# Editing a nanobody against phosphoribosyl-ATP pyrophosphatase

The target was phosphoribosyl-ATP pyrophosphatase from Hyphomicrobiales.

Target sequence: MSAFTLQDLAAIISQRSGSSAEKSYTKSLLEGGKHRVAKKFGEEAFELALATVDGTNADVKAEAADVLYHMLVLLQARGIPVADVLNELETRTQQSGHQEKASRAPGG

Starting nanobody, numbered sequentially along the chain: QVQLVESGGGLVQPGGRLRLSCAASGFTFSTNDMQWYRQSPGTERELVAAITARYGFTDYGDSVKGRFTISRDNAKTTVYLEMNSLKPEDTATYYCSAVIAWEHYWGRGTQVTVSS

Modelled complex:
């Protein structure tokens, strides 16, 4: 049994972008254009922030899932693979570890 | 079972007003976004208005902005569309939609006809 990944979700979004907008919400979002996709992402991000302050753990989990979904739809709208974003994060993690080692000075 | 039942459509003169209602059942209304779409014969459905579940953020199609208002009542599990300053171009079948697991669910629609 394998874990569900962001790459799995991105593949589902790509597949649903080829379905009809009548059934697929993903397709209807993409047909609405970059402004609609961006606004919807902002709304879900704000709802997650408010749920963090005033919601249950279940609320936060649900809103976080919506944020991840809409972020991936946003990336699809701009033609940016999720792998490129993950590579960017990996690079920063390696740079942070390198910076940490470089900043350790021999103690007298 | 998801059910969406629209009502409030009818024949009205240009400049008139109507209020549509959509009674929802079979899902958790308070946690799902709701939408109104419309469709004229020979065209694709177009978004008229949308409202988010938790904090009520709204969005409108350009052609109805300033004339239509979407609202929701979570206690009555009902979404509304207040339509003012109606134009013949607003003539269409109006559909209520819920988005559940990133799929659209639709009502049967209610007809709005704006004619003198």
């Amino acid at each position: 049994m394998s874990a569900f990944t962001l790459q799995d979700l991105a593949a589902i979004i790509s597949q649903r972008s080829g379905s009809s907008a009548e059934k697929s919400y993903t397709k209807s979002l993409l047909e609405g254009g970059k402004h609609r996709v961006a606004k919807k992402f902002g709304e879900e991000a704000f709802e997650l922030a408010l749920a963090t302050v005033d919601g249950t753990n279940a609320d936060v989990k649900a809103e976080a899932a919506d944020v991840l979904y809409h972020m991936l739809v946003l990336l699809q709208a701009r033609g940016i693979p999720v792998a490129d974003v993950l590579n960017e994060l990996e690079t920063r993690t390696q740079q942070s570890g390198h910076q940490e080692k470089a900043s350790r000075a021999p103690g007298g | 079972q998801v059910q969406l039942v629209e009502s409030g459509g009818g024949l009205v003169q240009p400049g008139g007003r109507l209020r549509l209602s959509c009674a929802a059942s079979g899902f958790t209304f308070s946690t799902n976004d709701m939408q109104w779409y419309r469709q004229s014969p020979g065209t694709e459905r177009e978004l008229v208005a949308a409202i988010t579940a938790r904090y009520g953020f709204t969005d409108y199609g350009d052609s109805v902005k300033g004339r239509f208002t979407i609202s929701r009542d979570n206690a009555k599990t009902t979404v509304y569309l207040e339509m003012n300053s109606l134009k013949p171009e607003d003539t269409a079948t109006y559909y209520c939609s819920a988005v559940i697991a990133w799929e659209h669910y639709w009502g049967r629609g209610t007809q709005v006809t704006v004619s003198s």

Every structure and outcome here was computed rather than measured, with each effect reflecting how a predicted interface scored.

## Step 1: T52V, Y55N and D59E

All three edits fell in the binder's CDR2 loop. Thr52 had hydrogen-bonded to the target's Glu47, Tyr55 had rested against Glu47 and Leu50, and the binder's Asp59 had formed a salt bridge with the target's Lys39.

Computed binding went down sharply, and the starting sequence remained the working design. The variant could not be placed reliably on the target. Losing a hydroxyl, losing a ring or lengthening an acid could each have contributed.

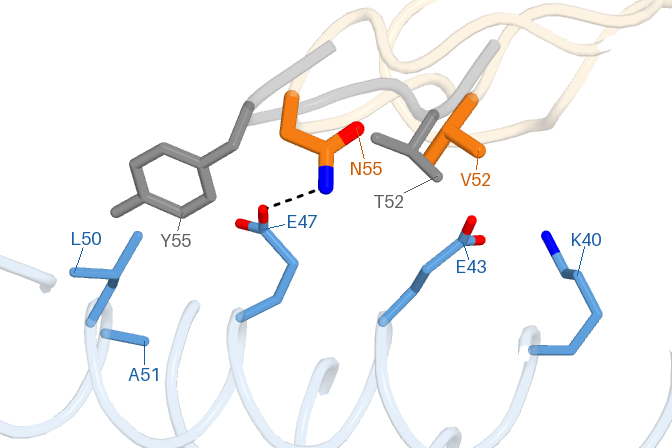
Y55N and T52V near the target's Glu43, Glu47 and Leu50, with old side chains in gray, new ones in orange and target residues in blue. Throughout, dashed lines are the polar contacts of just the one model drawn; the text goes by what most predictions agree on, which may be fewer bonds.

## Step 2: D33N and F57Y

In CDR1, Asp33 had paired with the target's Lys40 while sitting near its like-charged Glu44. In CDR2, Phe57 had lain against the target's Glu43, Phe46 and Glu47.

The variant scored below the working design and was dropped. Its position on the target was uncertain, so the cause is open: Asn cannot keep the salt bridge, and Tyr adds a hydroxyl that may be hard to accommodate.

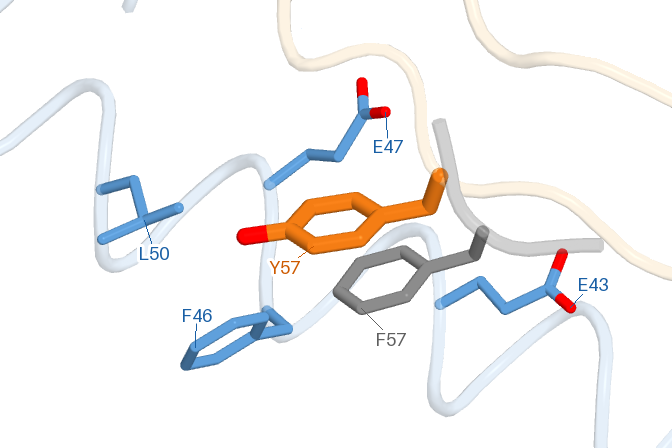
F57Y beside the target's Glu43, Phe46, Glu47 and Leu50.

## Step 3: Y55E, F57I and V99E

The binder's Tyr55 and Phe57 had together covered the target helix from Glu43 to Leu50. Val99, in CDR3, had touched the target's Tyr25.

This combination scored far below the working design, and no dependable complex emerged. A glutamate near the target's Glu47 could be repelled, but the edits also removed aromatic rings and put a charge in place of a hydrophobic contact.

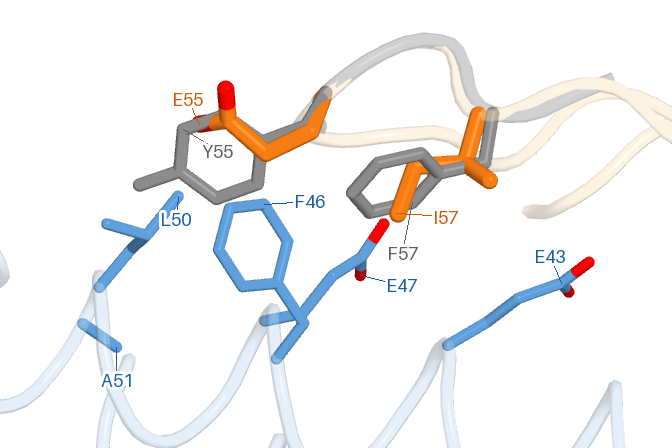
Y55E and F57I with the target's Glu43, Phe46, Glu47 and Leu50.

## Step 4: W102Y

Trp102 in CDR3 had contacted the target's Leu9, Tyr25 and Tyr69, and shared a backbone hydrogen bond with Tyr25.

Computed binding went up, and W102Y entered the working design. Tyr102 gave up Leu9 but kept the backbone bond and its contact with both tyrosines, while adding a hydrogen bond to the target's Asp66. The site seems to suit an aromatic ring with a polar tip.

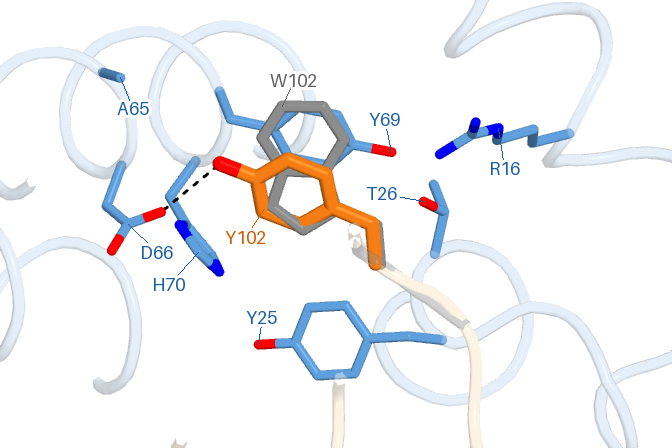
W102Y among the target's Tyr25, Asp66 and Tyr69.

## Step 5: R54W and Y55N

In the working design's model, the binder's Arg54 had formed salt bridges with the target's Asp54 and Asp59. Neighboring Tyr55 had lain against the target's Glu47 and Leu50 and made hydrogen bonds along that stretch, including to Ala51 and Asp54.

The pair brought computed binding down steeply and was discarded. With no trustworthy placement to inspect, one can only suspect that removing a positive charge from an acidic patch, shortening the side chain beside Leu50, or both were costly.

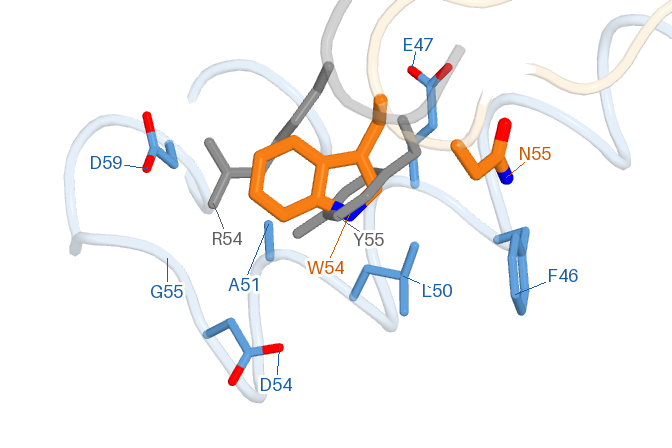
R54W and Y55N near the target's Glu47, Leu50, Asp54 and Asp59.

## Step 6: Y102L

Leucine replaced the CDR3 ring that had sat against the target's Tyr25 and Tyr69 and hydrogen-bonded to Asp66.

The result scored below the working design, so Tyr102 stayed. Leu102 kept the backbone bond to Tyr25 and touched Arg16 and Tyr69, while the binder's Glu103 picked up contact with the target's Lys23. These additions apparently did not make up for losing the packing against Tyr25 and the bond to Asp66.

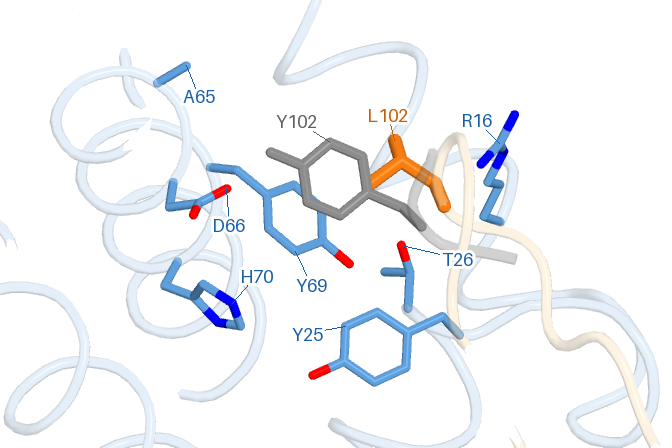
Y102L with the target's Arg16, Tyr25, Asp66 and Tyr69.

## Step 7: T52S and E103Q

Thr52 in CDR2 had both pressed against and hydrogen-bonded to the target's Glu47. Glu103 in CDR3 had only grazed the target's Lys23 and Tyr25.

Together the edits raised computed binding, and both were carried forward. Ser52 kept the hydrogen bond without the packing, and Gln103 stayed peripheral, brushing Arg16 and Lys23 through Tyr25. The binder's Asp59 also no longer sat near the target's like-charged Glu43. Less repulsion may have helped, but neither edit can be credited alone.

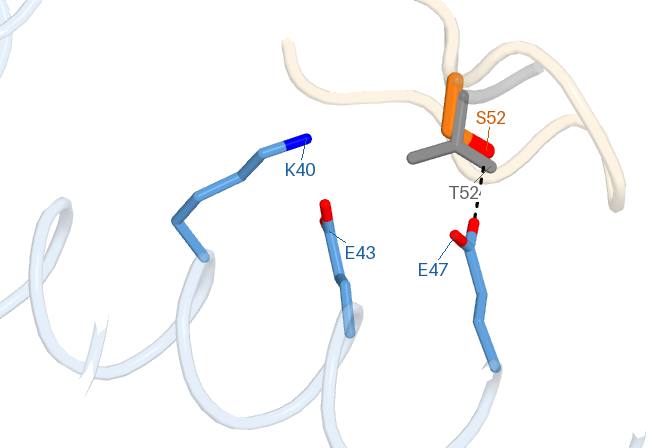
T52S near the target's Lys40, Glu43 and Glu47.

## Step 8: S52M

The binder's Ser52, hydrogen-bonded to the target's Glu47, became a longer, nonpolar methionine.

Down went computed binding, and the serine was retained. Met52 lay against the target's Glu43, Glu44 and Glu47 but lost the hydrogen bond, although the binder's Tyr55 gained a backbone bond to Glu47. A greasy side chain among carboxylates is probably a poor substitute for a small hydroxyl.

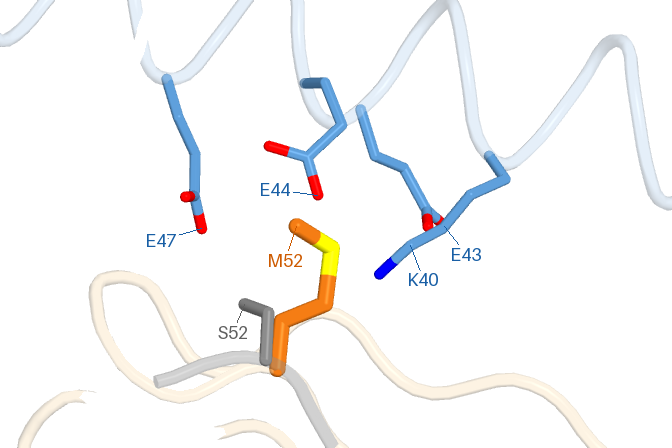
S52M beside the target's Glu43, Glu44 and Glu47.

## Step 9: Y102K

This edit put a flexible, positive side chain where the binder's Tyr102 had touched the target's Tyr25 and Tyr69 and hydrogen-bonded to Asp66.

Lysine scored below tyrosine and was not kept. It formed a salt bridge with Asp66 and preserved both the Tyr69 contact and the backbone bond, but no longer packed against Tyr25. As with leucine, that missing contact may explain the drop.

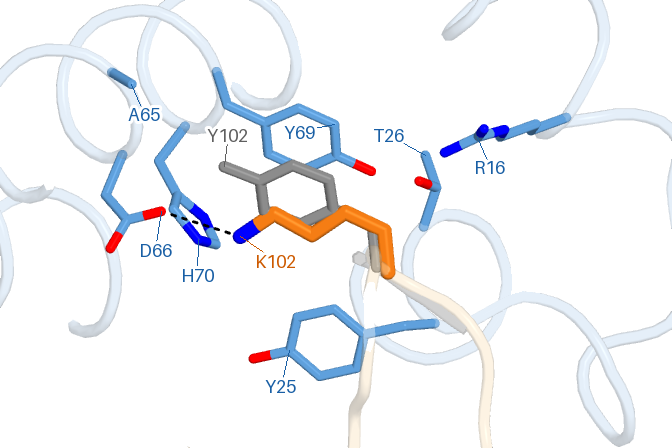
Y102K with the target's Tyr25, Asp66 and Tyr69.

## Step 10: S52R, D59G and Y102G

The binder's Ser52 had bonded to the target's Glu47, its Asp59 had paired with Lys39, and its Tyr102 had engaged Tyr25, Asp66 and Tyr69.

Computed binding fell a long way, leaving the working design unchanged. The prediction settled on no clear arrangement. The glycines removed interacting side chains in both CDR2 and CDR3 while arginine added bulk, and these effects cannot be separated here.

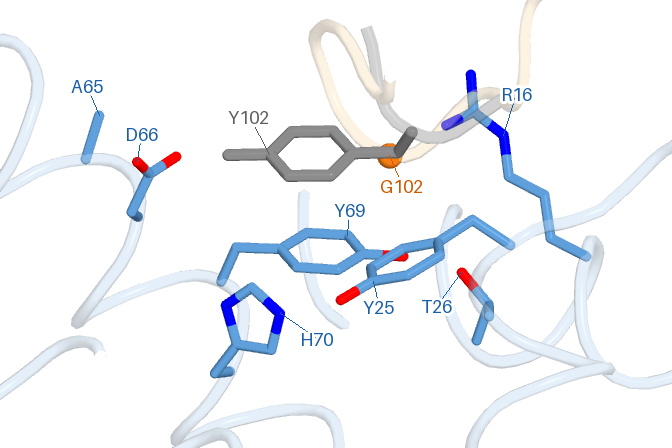
Y102G near the target's Tyr25, Asp66 and Tyr69.

## Step 11: F57L

The ring of Phe57 in CDR2 had rested on the target's Glu43, Phe46 and Glu47.

With leucine there, the binder scored below the working design, and Phe57 stayed. Leu57 reached the same residues, but the surroundings shifted. The binder's Tyr55 gained a bond to the target's Ala51 backbone, while its Thr58 lost a backbone bond to Lys39. Like charges also drew together, binder Asp59 with target Glu43 and binder Lys65 with target Lys39. The flat ring may help seat the whole loop.

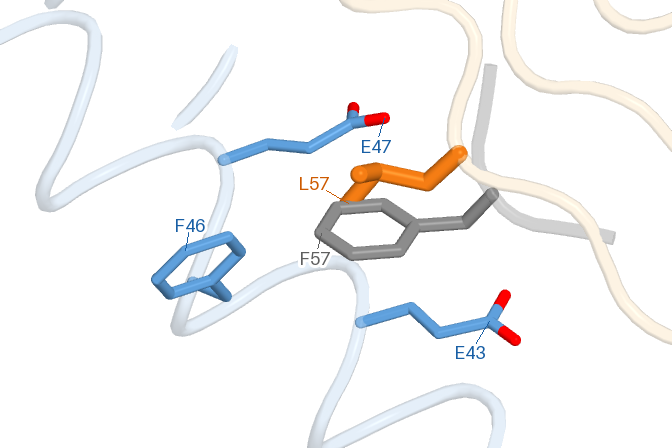
F57L against the target's Glu43, Phe46 and Glu47.

## Step 12: Y102R

Arginine took the place of the binder's Tyr102, with its ring contacts to the target's Tyr25 and Tyr69 and its hydrogen bond to Asp66.

Computed binding went down heavily, and the edit was rejected. Like lysine, Arg102 bridged to Asp66 and kept the Tyr69 contact and backbone bond, but lost the packing against Tyr25. This again suggests that a ring matters more here than a charge, though the contacts do not explain why arginine fared worse than lysine.

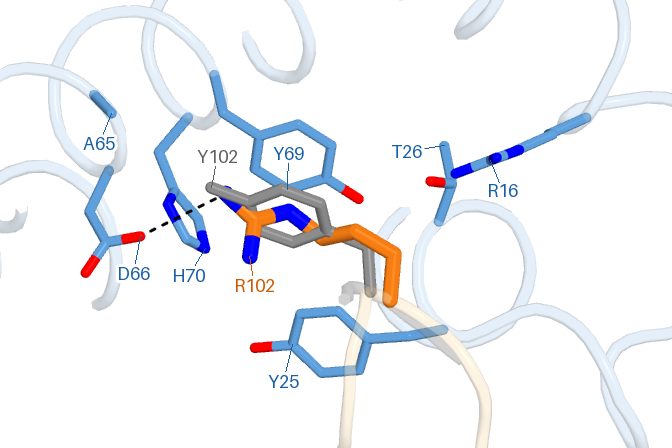
Y102R among the target's Tyr25, Asp66 and Tyr69.

## Step 13: S52R

Here arginine was tried by itself in place of the binder's Ser52, the hydrogen-bond partner of the target's Glu47.

It scored far below the working design and was set aside. Arg52 made salt bridges with the target's Glu44, Glu47 and Glu63, but also came close to the positive Lys40. Repulsion may have played a part, and the methionine result suggests that long side chains fit this position poorly.

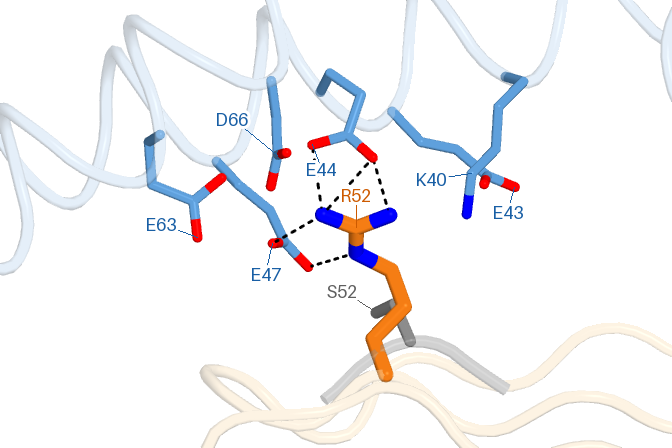
S52R with the target's Lys40, Glu44, Glu47 and Glu63.

## Step 14: R54Y, Y55V and V99F

The binder's Arg54 had paired with the target's Asp59 and Glu63. Its Tyr55 had covered Glu47 and Leu50, and its Val99 had touched Tyr25.

A large drop in computed binding followed, and none of the edits was kept. The model could not locate the binder with confidence. As in step 5, the variant lacked both the charge at 54 and a large side chain at 55, though extra bulk at 99 could also have hurt.

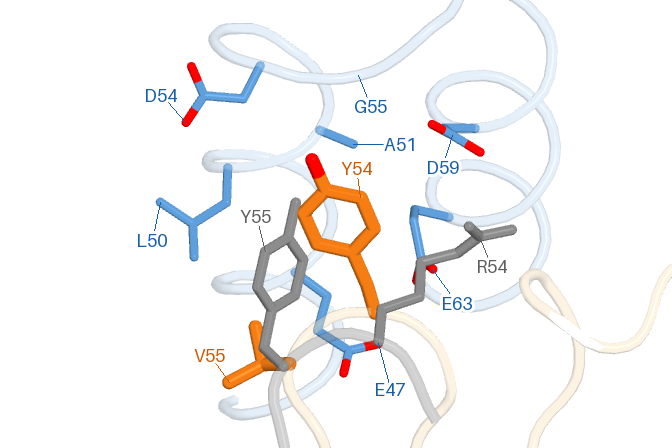
R54Y and Y55V near the target's Glu47, Leu50, Asp59 and Glu63.

## Step 15: T31R, Y55R and H104L

Thr31 in CDR1 had made no consistent contact, while Tyr55 in CDR2 had lain on the target's Glu47 and Leu50. His104 in CDR3 had touched the target's Lys23, Tyr25 and Ser28, hydrogen-bonding to Ser28 and the Lys23 backbone.

The trio scored above the working design and replaced it. Arg31 formed a salt bridge with the target's Asp59. Arg55 kept the tyrosine's packing, extended it to Phe46 and paired with Glu47. Leu104 lost Ser28 but held the backbone bond and lay along Lys23, Ser24 and Tyr25. The binder's Arg45 and Arg54 also gained packing against the target's Glu22 and Glu47, respectively. Better charge matching is a plausible reason, although no edit was isolated.

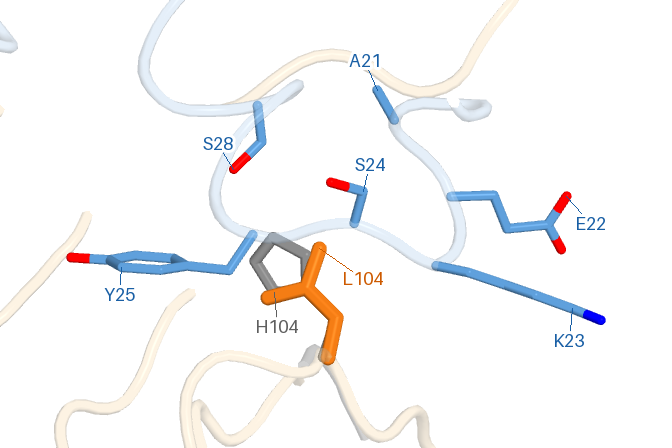
H104L beside the target's Lys23, Ser24, Tyr25 and Ser28.

## Step 16: L104A

The binder's Leu104 had lain along the target's loop from Lys23 to Tyr25, with a backbone hydrogen bond to Lys23.

Trimming it to alanine lowered computed binding, so leucine remained. Ala104 only skimmed Lys23 and Tyr25, and the backbone bond disappeared. The binder's Tyr102 newly touched the target's His70, evidently without compensating. Some bulk at 104 probably holds CDR3 against the loop.

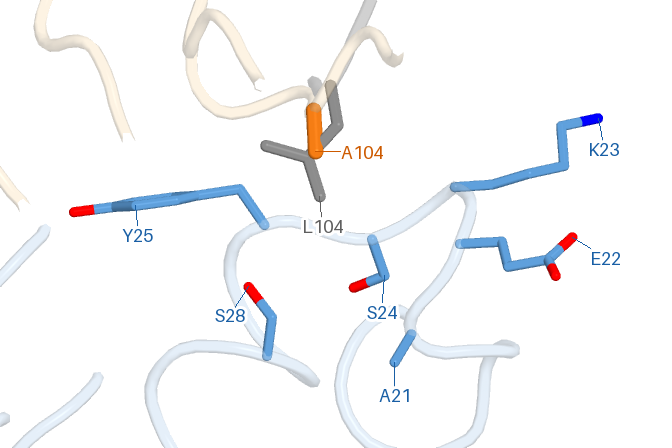
L104A near the target's Lys23, Ser24 and Tyr25.

## Step 17: D33Y and D59E

The binder's Asp33 and Asp59 had formed salt bridges with the target's adjacent Lys40 and Lys39, respectively.

This variant landed far below the working design and was not adopted. Tyr33 merely leaned on Lys40, and Glu59 switched to the target's Arg36. The binder's Tyr102 regained its backbone bond to Tyr25, but its Arg45 and Arg54 lost packing against Glu22 and Glu63. Giving up both lysine pairings is a likely cause, with each edit's share unknown.

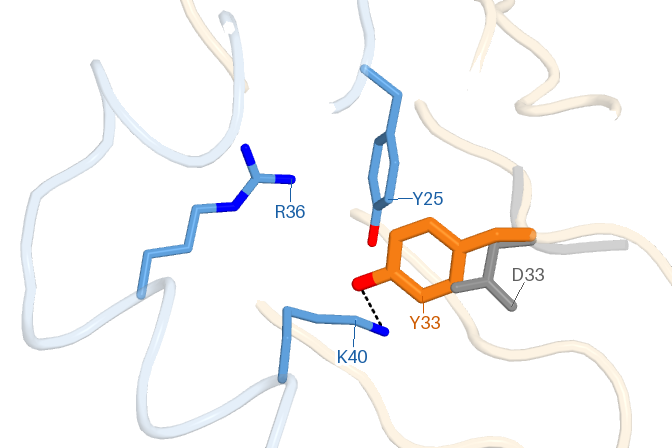
D33Y with the target's Tyr25, Arg36 and Lys40.

## The resulting design

The best design came from step 15 and carried T31R, T52S, Y55R, W102Y, E103Q and H104L. It scored far above the starting nanobody, with a moderately confident predicted interface.

Final sequence: QVQLVESGGGLVQPGGRLRLSCAASGFTFSRNDMQWYRQSPGTERELVAAISARRGFTDYGDSVKGRFTISRDNAKTTVYLEMNSLKPEDTATYYCSAVIAYQLYWGRGTQVTVSS

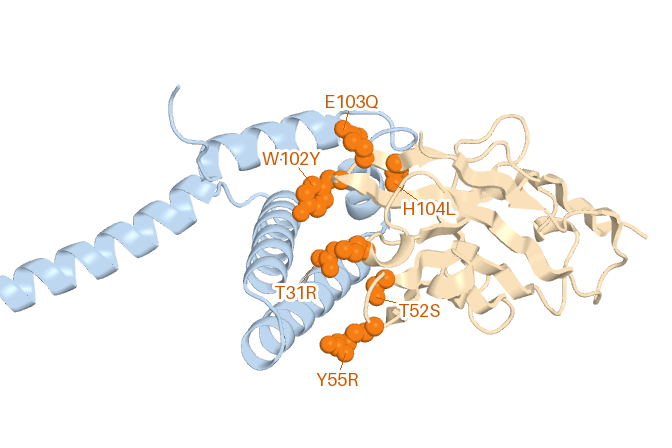
The whole final complex, with the target in pale blue, the binder in pale orange and side chains that differ from the start as orange spheres.

## What this target wants from a binder

Around the target's Tyr25, the predictions favor tyrosine at binder position 102, touching Tyr25 and Tyr69 and hydrogen-bonding to Asp66. It outscored tryptophan, leucine, lysine and arginine. Leucine at 104 did better than alanine along the neighboring loop. The binder's Val99 also touched Tyr25, and its framework residues Arg45 and Trp106 held the target's Glu22.

At the target's acidic patch of Glu47, Asp59 and Glu63, the favored design had arginines at 31, 54 and 55, with Arg55 also covering Phe46 and Leu50. Phenylalanine was preferred to leucine at 57, and serine to methionine or arginine at 52. Opposite the target's Lys39 and Lys40, it kept aspartates at 59 and 33. The evidence for these aspartates and the three arginines comes only from combined edits.

The predictions argue against long side chains at 52, shrinking 57 or 104, and trading the ring at 102 for a charge. At both 52 and 102, computed binding went down despite new salt bridges, which suggests that a side chain has to fit its site before its charge can help.